# Mutating a minibinder against a phosphohistidine phosphatase

The surface covered by this binder, on a phosphohistidine phosphatase from Alteromonadaceae, consisted mostly of loops, with smaller contributions from helices and a strand. The binder, an 85-residue miniprotein, faced it chiefly with its second and fourth helices.

Target sequence: MYIFVMRHGEAAPSLQNDQQRPLNESGVAQAQQCGHWLESFSKRSKKPVSHAMVSPYLRTQQTFEHVSKITNIANVNENSDIVPNGNCQVMHYFIDQFAVKNNDLTGLLLVSHMPFVSYFIDEMCDIHTSKIFSTGTIVCLDYNVDESKGYIYDSFTPD

Starting binder: MSKKEFFNILKMMVEALKNGQRSLAFDLYDIIEKNSEGGLTDEGSVDEEEFEEALKELRELIKDFPKEMREQIAEVFDDNGVPLL

Structure prediction before any mutation:
Amino acid sequence: MYIFVMRHGEAAPSLQNDQQRPLNESGVAQAQQCGHWLESFSKRSKKPVSHAMVSPYLRTQQTFEHVSKITNIANVNENSDIVPNGNCQVMHYFIDQFAVKNNDLTGLLLVSHMPFVSYFIDEMCDIHTSKIFSTGTIVCLDYNVDESKGYIYDSFTPD
Amino acid sequence: MSKKEFFNILKMMVEALKNGQRSLAFDLYDIIEKNSEGGLTDEGSVDEEEFEEALKELRELIKDFPKEMREQIAEVFDDNGVPLL
Repeated sequence: MYIFVMRHGEAAPSLQNDQQRPLNESGVAQAQQCGHWLESFSKRSKKPVSHAMVSPYLRTQQTFEHVSKITNIANVNENSDIVPNGNCQVMHYFIDQFAVKNNDLTGLLLVSHMPFVSYFIDEMCDIHTSKIFSTGTIVCLDYNVDESKGYIYDSFTPD
Repeated sequence: MSKKEFFNILKMMVEALKNGQRSLAFDLYDIIEKNSEGGLTDEGSVDEEEFEEALKELRELIKDFPKEMREQIAEVFDDNGVPLL
């Protein structure tokens, strides 16, 4: 199955009230480009993005809002395990259990933050890239649930 | 960007990391990364001692990052003419 690991779009920088920092205009445009890329990917692969898990931070919620206006995602859950300091091993286990219990899962979008997205792709693929995602970057994993392991299949970085 | 603008972003990154706000620190890093081919202009003065102290603090705060991640950050700083590591 495909797992799309996405960092939120560009957000207004502020030392105050981090969880409530909103996307700026560039961040909204990034999210819209990502929505188009995901829609195009789903059409080519013939596998829709059926599920999304979104960090509770305003910027990740707004990122998903703009993505979902372009590519429809039927099942959306807020997920506190993908916050900036989330535990990738816990999330790896959770995804394996989630995939076993949800046979309608064809593609999963995670909308999260640095550094979590970097550590997460390394965890899921058993690699050590330590990649720094720019805002709005999506890394697509081709993930084998039976082997509990994936590889980097594709990526997209918006303008 | 000016060296003064860079210094303000650097100070915000240091403060964000001190507060445990790693995601905010990477949002601030992106501003520097987007400018890396532009370099720094001479507009405005900075206190050089405070600038070097902020760099020292950043080095300490990122020590726990993976080596490859620290090298990526340092490369972006070098592209702005600011040796970090």

Nothing was measured: every structure and outcome here is a computational prediction. Each variant added one mutation to the current lead, initially the starting binder, and was compared with it. Residues belong to the binder unless identified as the target's.

## 1. S23D

The binder with S23D was predicted to be a stronger hit than the starting design. In helix 2, S23 had hydrogen-bonded to target R59 and rested against target P84 and H113. The aspartate formed salt bridges with target R7 and R59, and hydrogen bonds to target H8, H113 and the M114 backbone. A carboxylate probably suited this pocket of arginines and histidines, outweighing some packing lost elsewhere. S23D was carried forward.

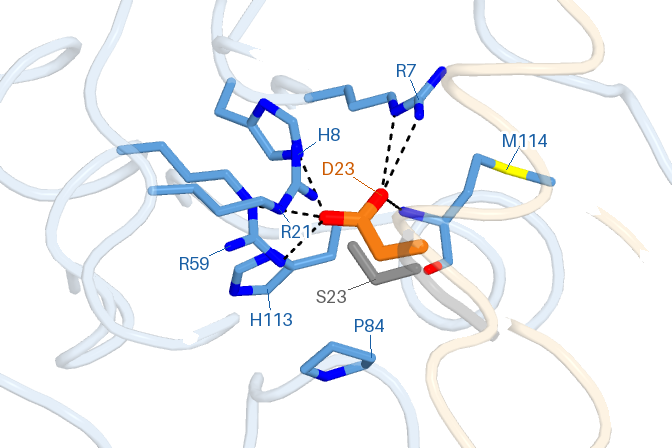
S23D, with the old side chain in gray, the new one in orange and target residues, including R7, H8, R59 and H113, in blue. Only one of the repeated predictions is pictured each time, with dashes for its possible hydrogen bonds; only those that persist from model to model count as bonds in the text.

## 2. Y29N

Y29N greatly weakened predicted binding. Y29, in helix 2, had lain against target I132, whereas the variant could not be placed reliably on the target. Asparagine is polar and a poor helix former, and either property may have unsettled this helix.

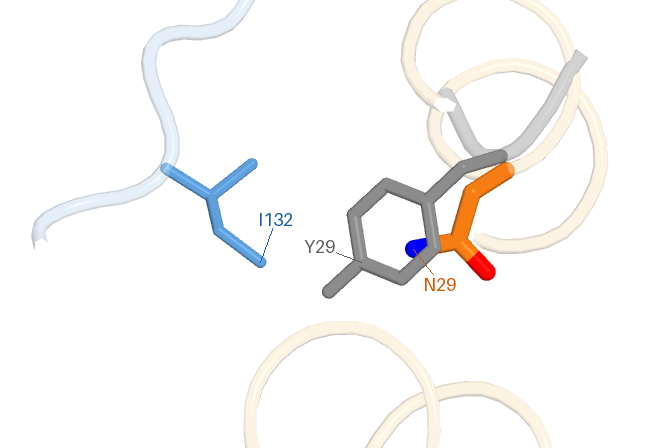
Y29N near target I132, with the variant laid onto the earlier design's pose.

## 3. D23Y

In summary, D23Y was a large predicted setback. The aspartate's salt bridges and hydrogen bonds gave way to a model with no dependable binding position. Tyrosine is uncharged and much larger, so it probably neither complemented nor fitted the pocket.

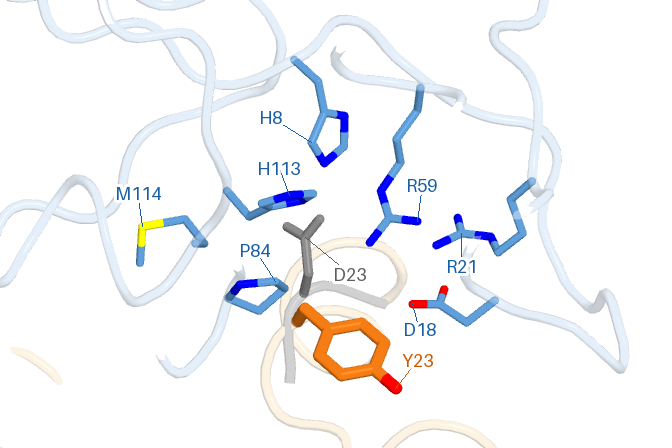
D23Y among target H8, R59, H113 and M114.

## 4. M69F

Set against the current lead, the M69F variant was indistinguishable in predicted binding. M69, in helix 4, had contacted target S130 and I132. Phenylalanine retained these and also reached target M114, S118 and Y119. The patch apparently had room for a ring, but broader contact brought no clear benefit, and methionine stayed.

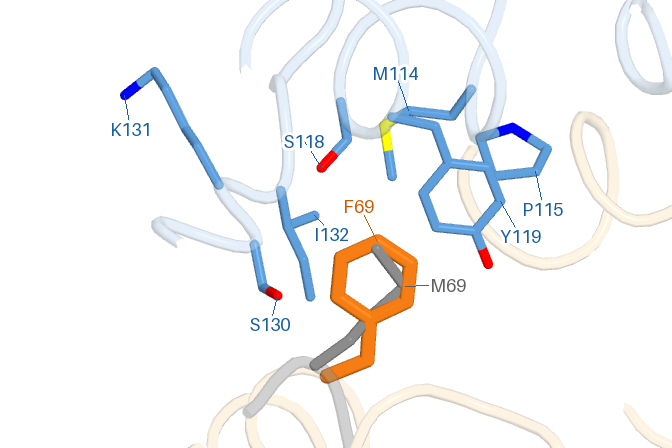
M69F with target M114, S118, Y119, S130 and I132.

## 5. P66L

The binder with P66L was predicted to be a far weaker hit than the current lead. Proline and leucine at this loop position both touched target Y119, and although M69 shifted from target S130 toward target M114, the contacts hardly explained so large a drop. Proline's constrained backbone may have helped position the loop and adjoining helix 4.

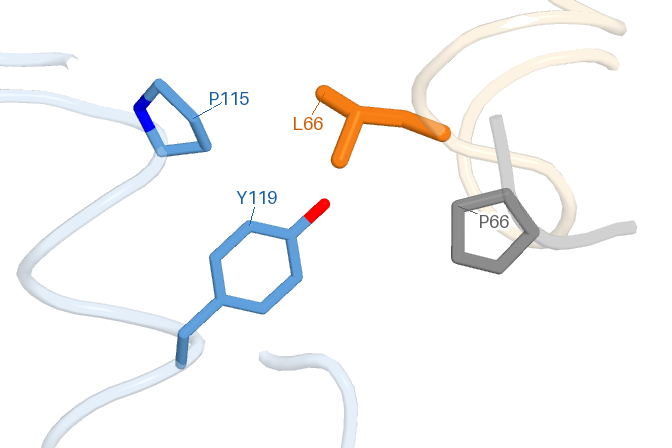
P66L beside target P115 and Y119, with the old binder laid onto the new pose.

## 6. D27Y

D27Y weakened binding in the model. D27, a helical turn from D23, had formed salt bridges with target R7 and R21. Tyrosine leaned on target E10 and P13 instead, and the salt bridge from K34 to target E10 also disappeared. The new packing seemed a poor exchange for paired charges.

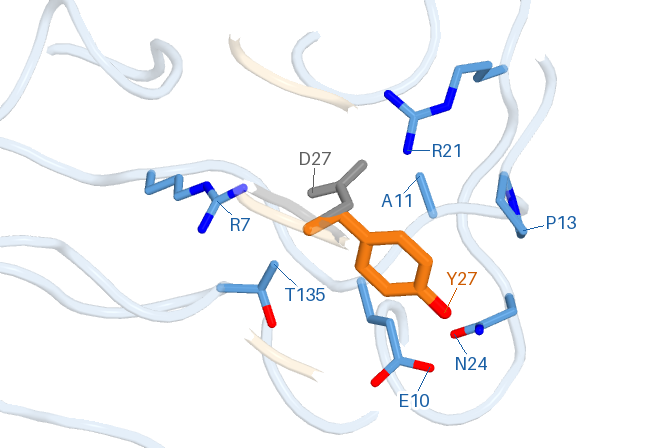
D27Y with target R7, E10, P13 and R21.

## 7. A16E

The prediction for A16E amounted to a setback. A16, in helix 1, had only grazed target L15, and glutamate found no stable partner. Meanwhile E15 and Q21 lost their contacts with target L15, despite gains elsewhere around target I132 and T135. A longer, charged side chain may have disturbed the fit against this nonpolar residue.

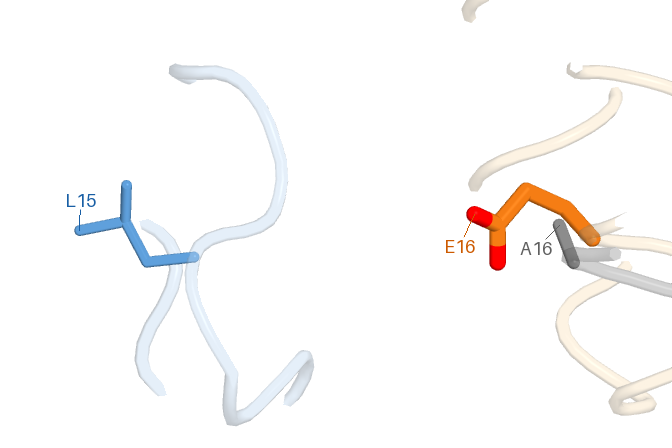
A16E beside target L15.

## 8. Q21E

When the Q21E variant was compared with the current lead, its predicted binding was about equal. Q21, in the loop before helix 2, had touched target D18 and hydrogen-bonded to the backbone of target L15. Glutamate lost that bond and brought a like charge near target D18. New contacts from M12 to target L15 and from Q72 to the target I132 backbone may have compensated. The mutation was not retained.

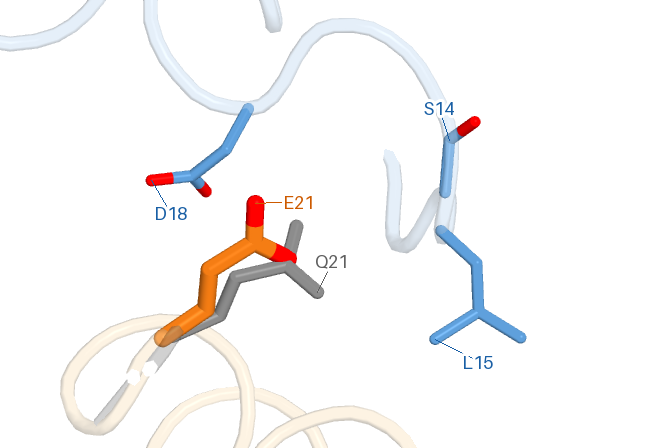
Q21E near target S14, L15 and D18.

## 9. M69S

With M69S, the binder was a weaker predicted hit than the current lead. Serine still touched target I132, but replaced methionine's packing against target S130 with a hydrogen bond to that residue's backbone. Since phenylalanine had been tolerated, the position appeared to need nonpolar bulk that a small hydroxyl side chain could not supply.

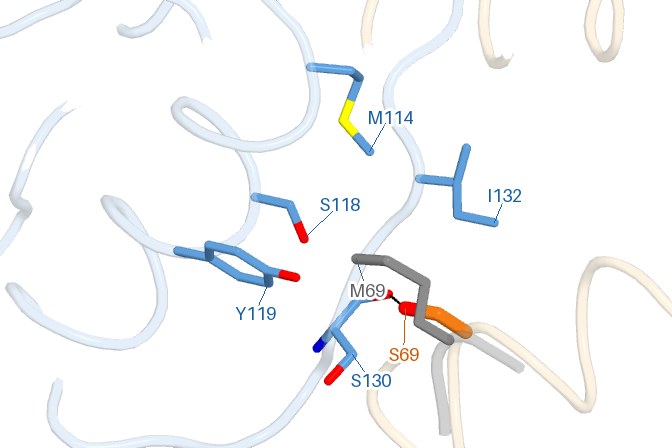
M69S with target Y119, S130 and I132.

## 10. Q21L

Q21L improved predicted binding. Like glutamate, leucine stayed against target D18 and gave up the hydrogen bond to target L15, but it introduced no charge. Elsewhere, D30 and Q72 gained hydrogen bonds to the backbones of target T135 and I132, respectively, and M69 reached target Y119. The benefit may therefore have come from a slight reseating of the binder, as leucine itself found no new partner. Q21L joined S23D in the current lead.

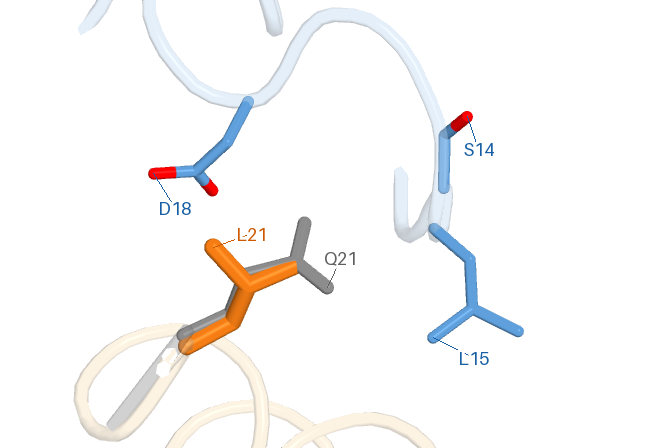
Q21L near target S14, L15 and D18.

## 11. I73V

Overall, I73V was predicted to be a neutral change. I73, in helix 4, had packed against target I132, which the shorter valine only brushed. With F26, Y29, M69 and Q72 also surrounding that target residue in the current lead, one methyl group was probably dispensable. Isoleucine remained.

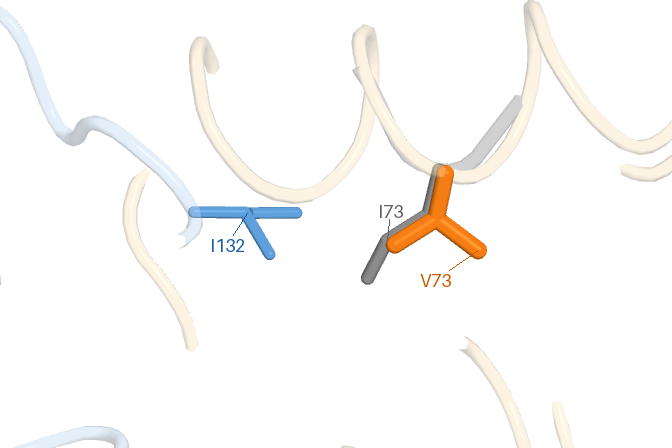
I73V beside target I132.

## 12. Y29I

Measured only by prediction against the current lead, the Y29I variant bound indistinguishably. Isoleucine did not sustain tyrosine's contact with target I132, and I73 also slipped from it, while M12 gained contact with target P13, S14 and L15. The tyrosine contact thus seemed inessential, suggesting that Y29N had suffered from lost hydrophobic or helical support within the binder. Tyrosine was kept.

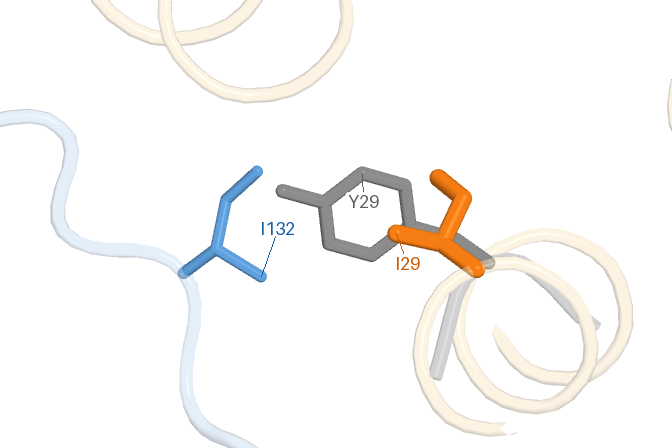
Y29I beside target I132.

## 13. L24V

The binder carrying L24V was expected to be a weaker hit than the current lead. From helix 2, L24 had nestled against target P13, L15 and R21, whereas valine made only glancing contact there. L21 and L28 picked up some of this packing, but leucine's reach was apparently needed to fill the space.

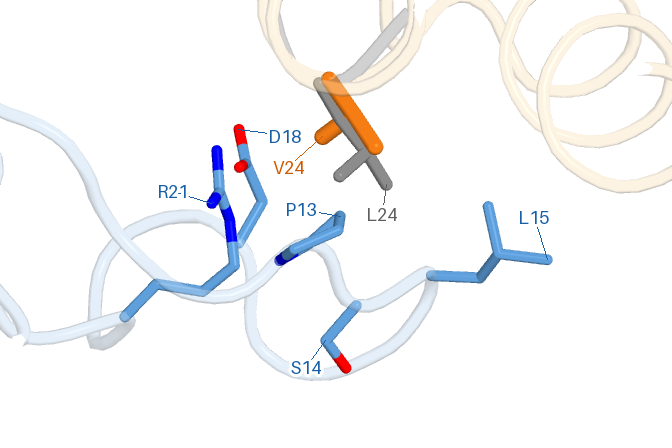
L24V with target P13, S14, L15, D18 and R21.

## 14. E68G

E68G had no appreciable effect on computed binding. Glycine removed a hydrogen bond from this helix 4 position to target H128 and scarcely touched target S130. The bond probably contributed little, as is common for polar contacts at the edge of an interface. The current lead was unchanged.

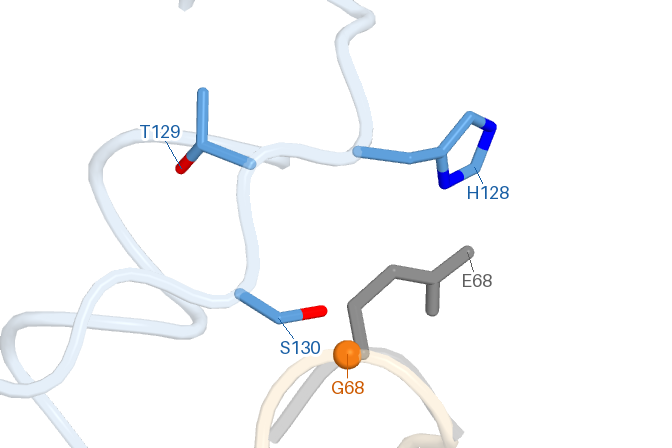
E68G near target H128, T129 and S130.

## 15. D27W

D27W, in short, was a predicted setback. Like tyrosine, tryptophan traded the salt bridges with target R7 and R21 for packing on target E10 and P13, and K34 again lost its pairing with target E10. The matching results suggested that aromatic surface could not replace negative charge here.

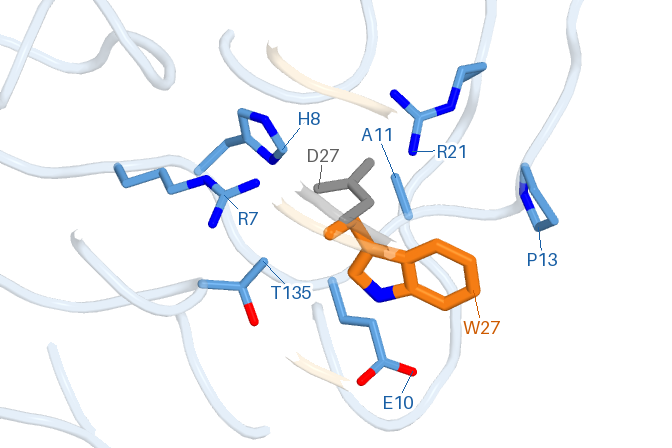
D27W with target R7, E10, P13 and R21.

## 16. D23Y

The D23Y variant, now on the background containing Q21L, proved far inferior to the current lead in predicted binding. Again no reliable placement emerged once the aspartate's pairing with target R7 and R59 was removed. Whatever L21 contributed, it did not offset tyrosine at this site.

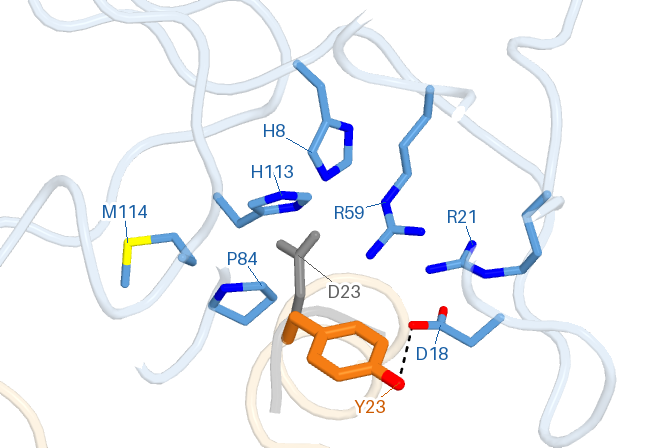
D23Y among target H8, R21, R59 and H113.

## 17. D23L

The binder with D23L was modelled as a much weaker hit than the current lead. Leucine is closer to aspartate in shape, yet it too left the binder without a credible position on the target. Because the original serine had been workable, the likely problem was a nonpolar side chain in a pocket rich in charges and hydrogen-bonding groups.

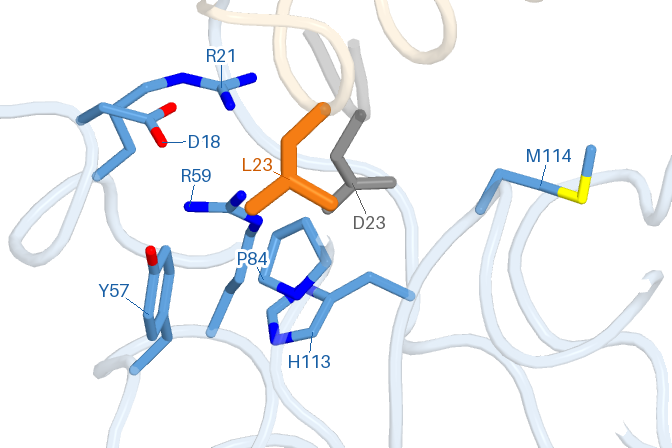
D23L among target R59, P84, H113 and M114.

## 18. F26Q

F26Q sharply weakened predicted binding. F26, in helix 2, had spanned target M114 and I132. Glutamine touched target R7 and M114 but no longer reached target I132, while D23 lost its backbone hydrogen bond to target R7 and its packing on target M114. The ring probably both covered a hydrophobic patch and steadied the nearby aspartate.

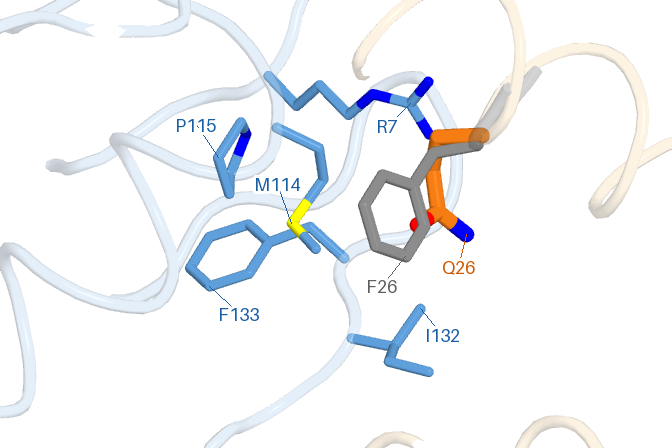
F26Q with target R7, M114 and I132.

## What the target wanted from a binder

The best design overall combined S23D and Q21L, and was predicted to bind far better than the starting binder, with a confidently modelled interface.

Final binder: MSKKEFFNILKMMVEALKNGLRDLAFDLYDIIEKNSEGGLTDEGSVDEEEFEEALKELRELIKDFPKEMREQIAEVFDDNGVPLL

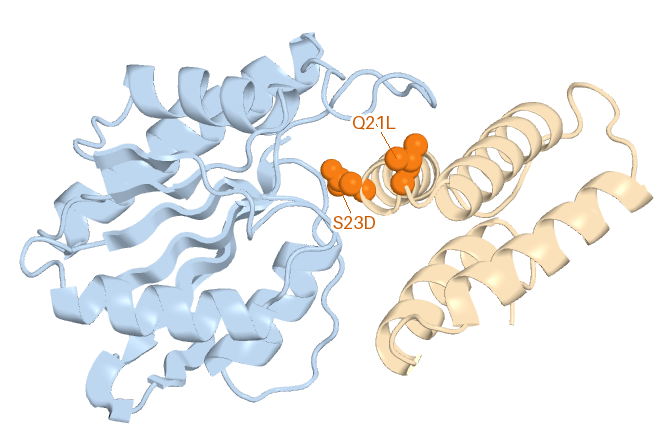
The final complex, with the target in pale blue, the binder in pale orange and the side chains from Q21L and S23D as orange spheres.

Above all, the predictions favored a helix 2 that presented aspartates to the target's arginines: D23 to target R7 and R59, and D27 to target R7 and R21. Around these charges they favored nonpolar side chains of sufficient size, with L24 against target P13 and L15, F26 across target M114 and I132, and methionine or phenylalanine at position 69. Leucine was preferred at position 21 and proline at 66, although direct contacts explained neither preference well. Position 29 accepted tyrosine or isoleucine, and positions 68 and 73 tolerated the smaller residues tried.

The predictions argued against tyrosine or leucine at position 23, aromatic rings at 27, valine at 24, glutamate at 16, leucine at 66, and the polar replacements tried at 26, 29 and 69.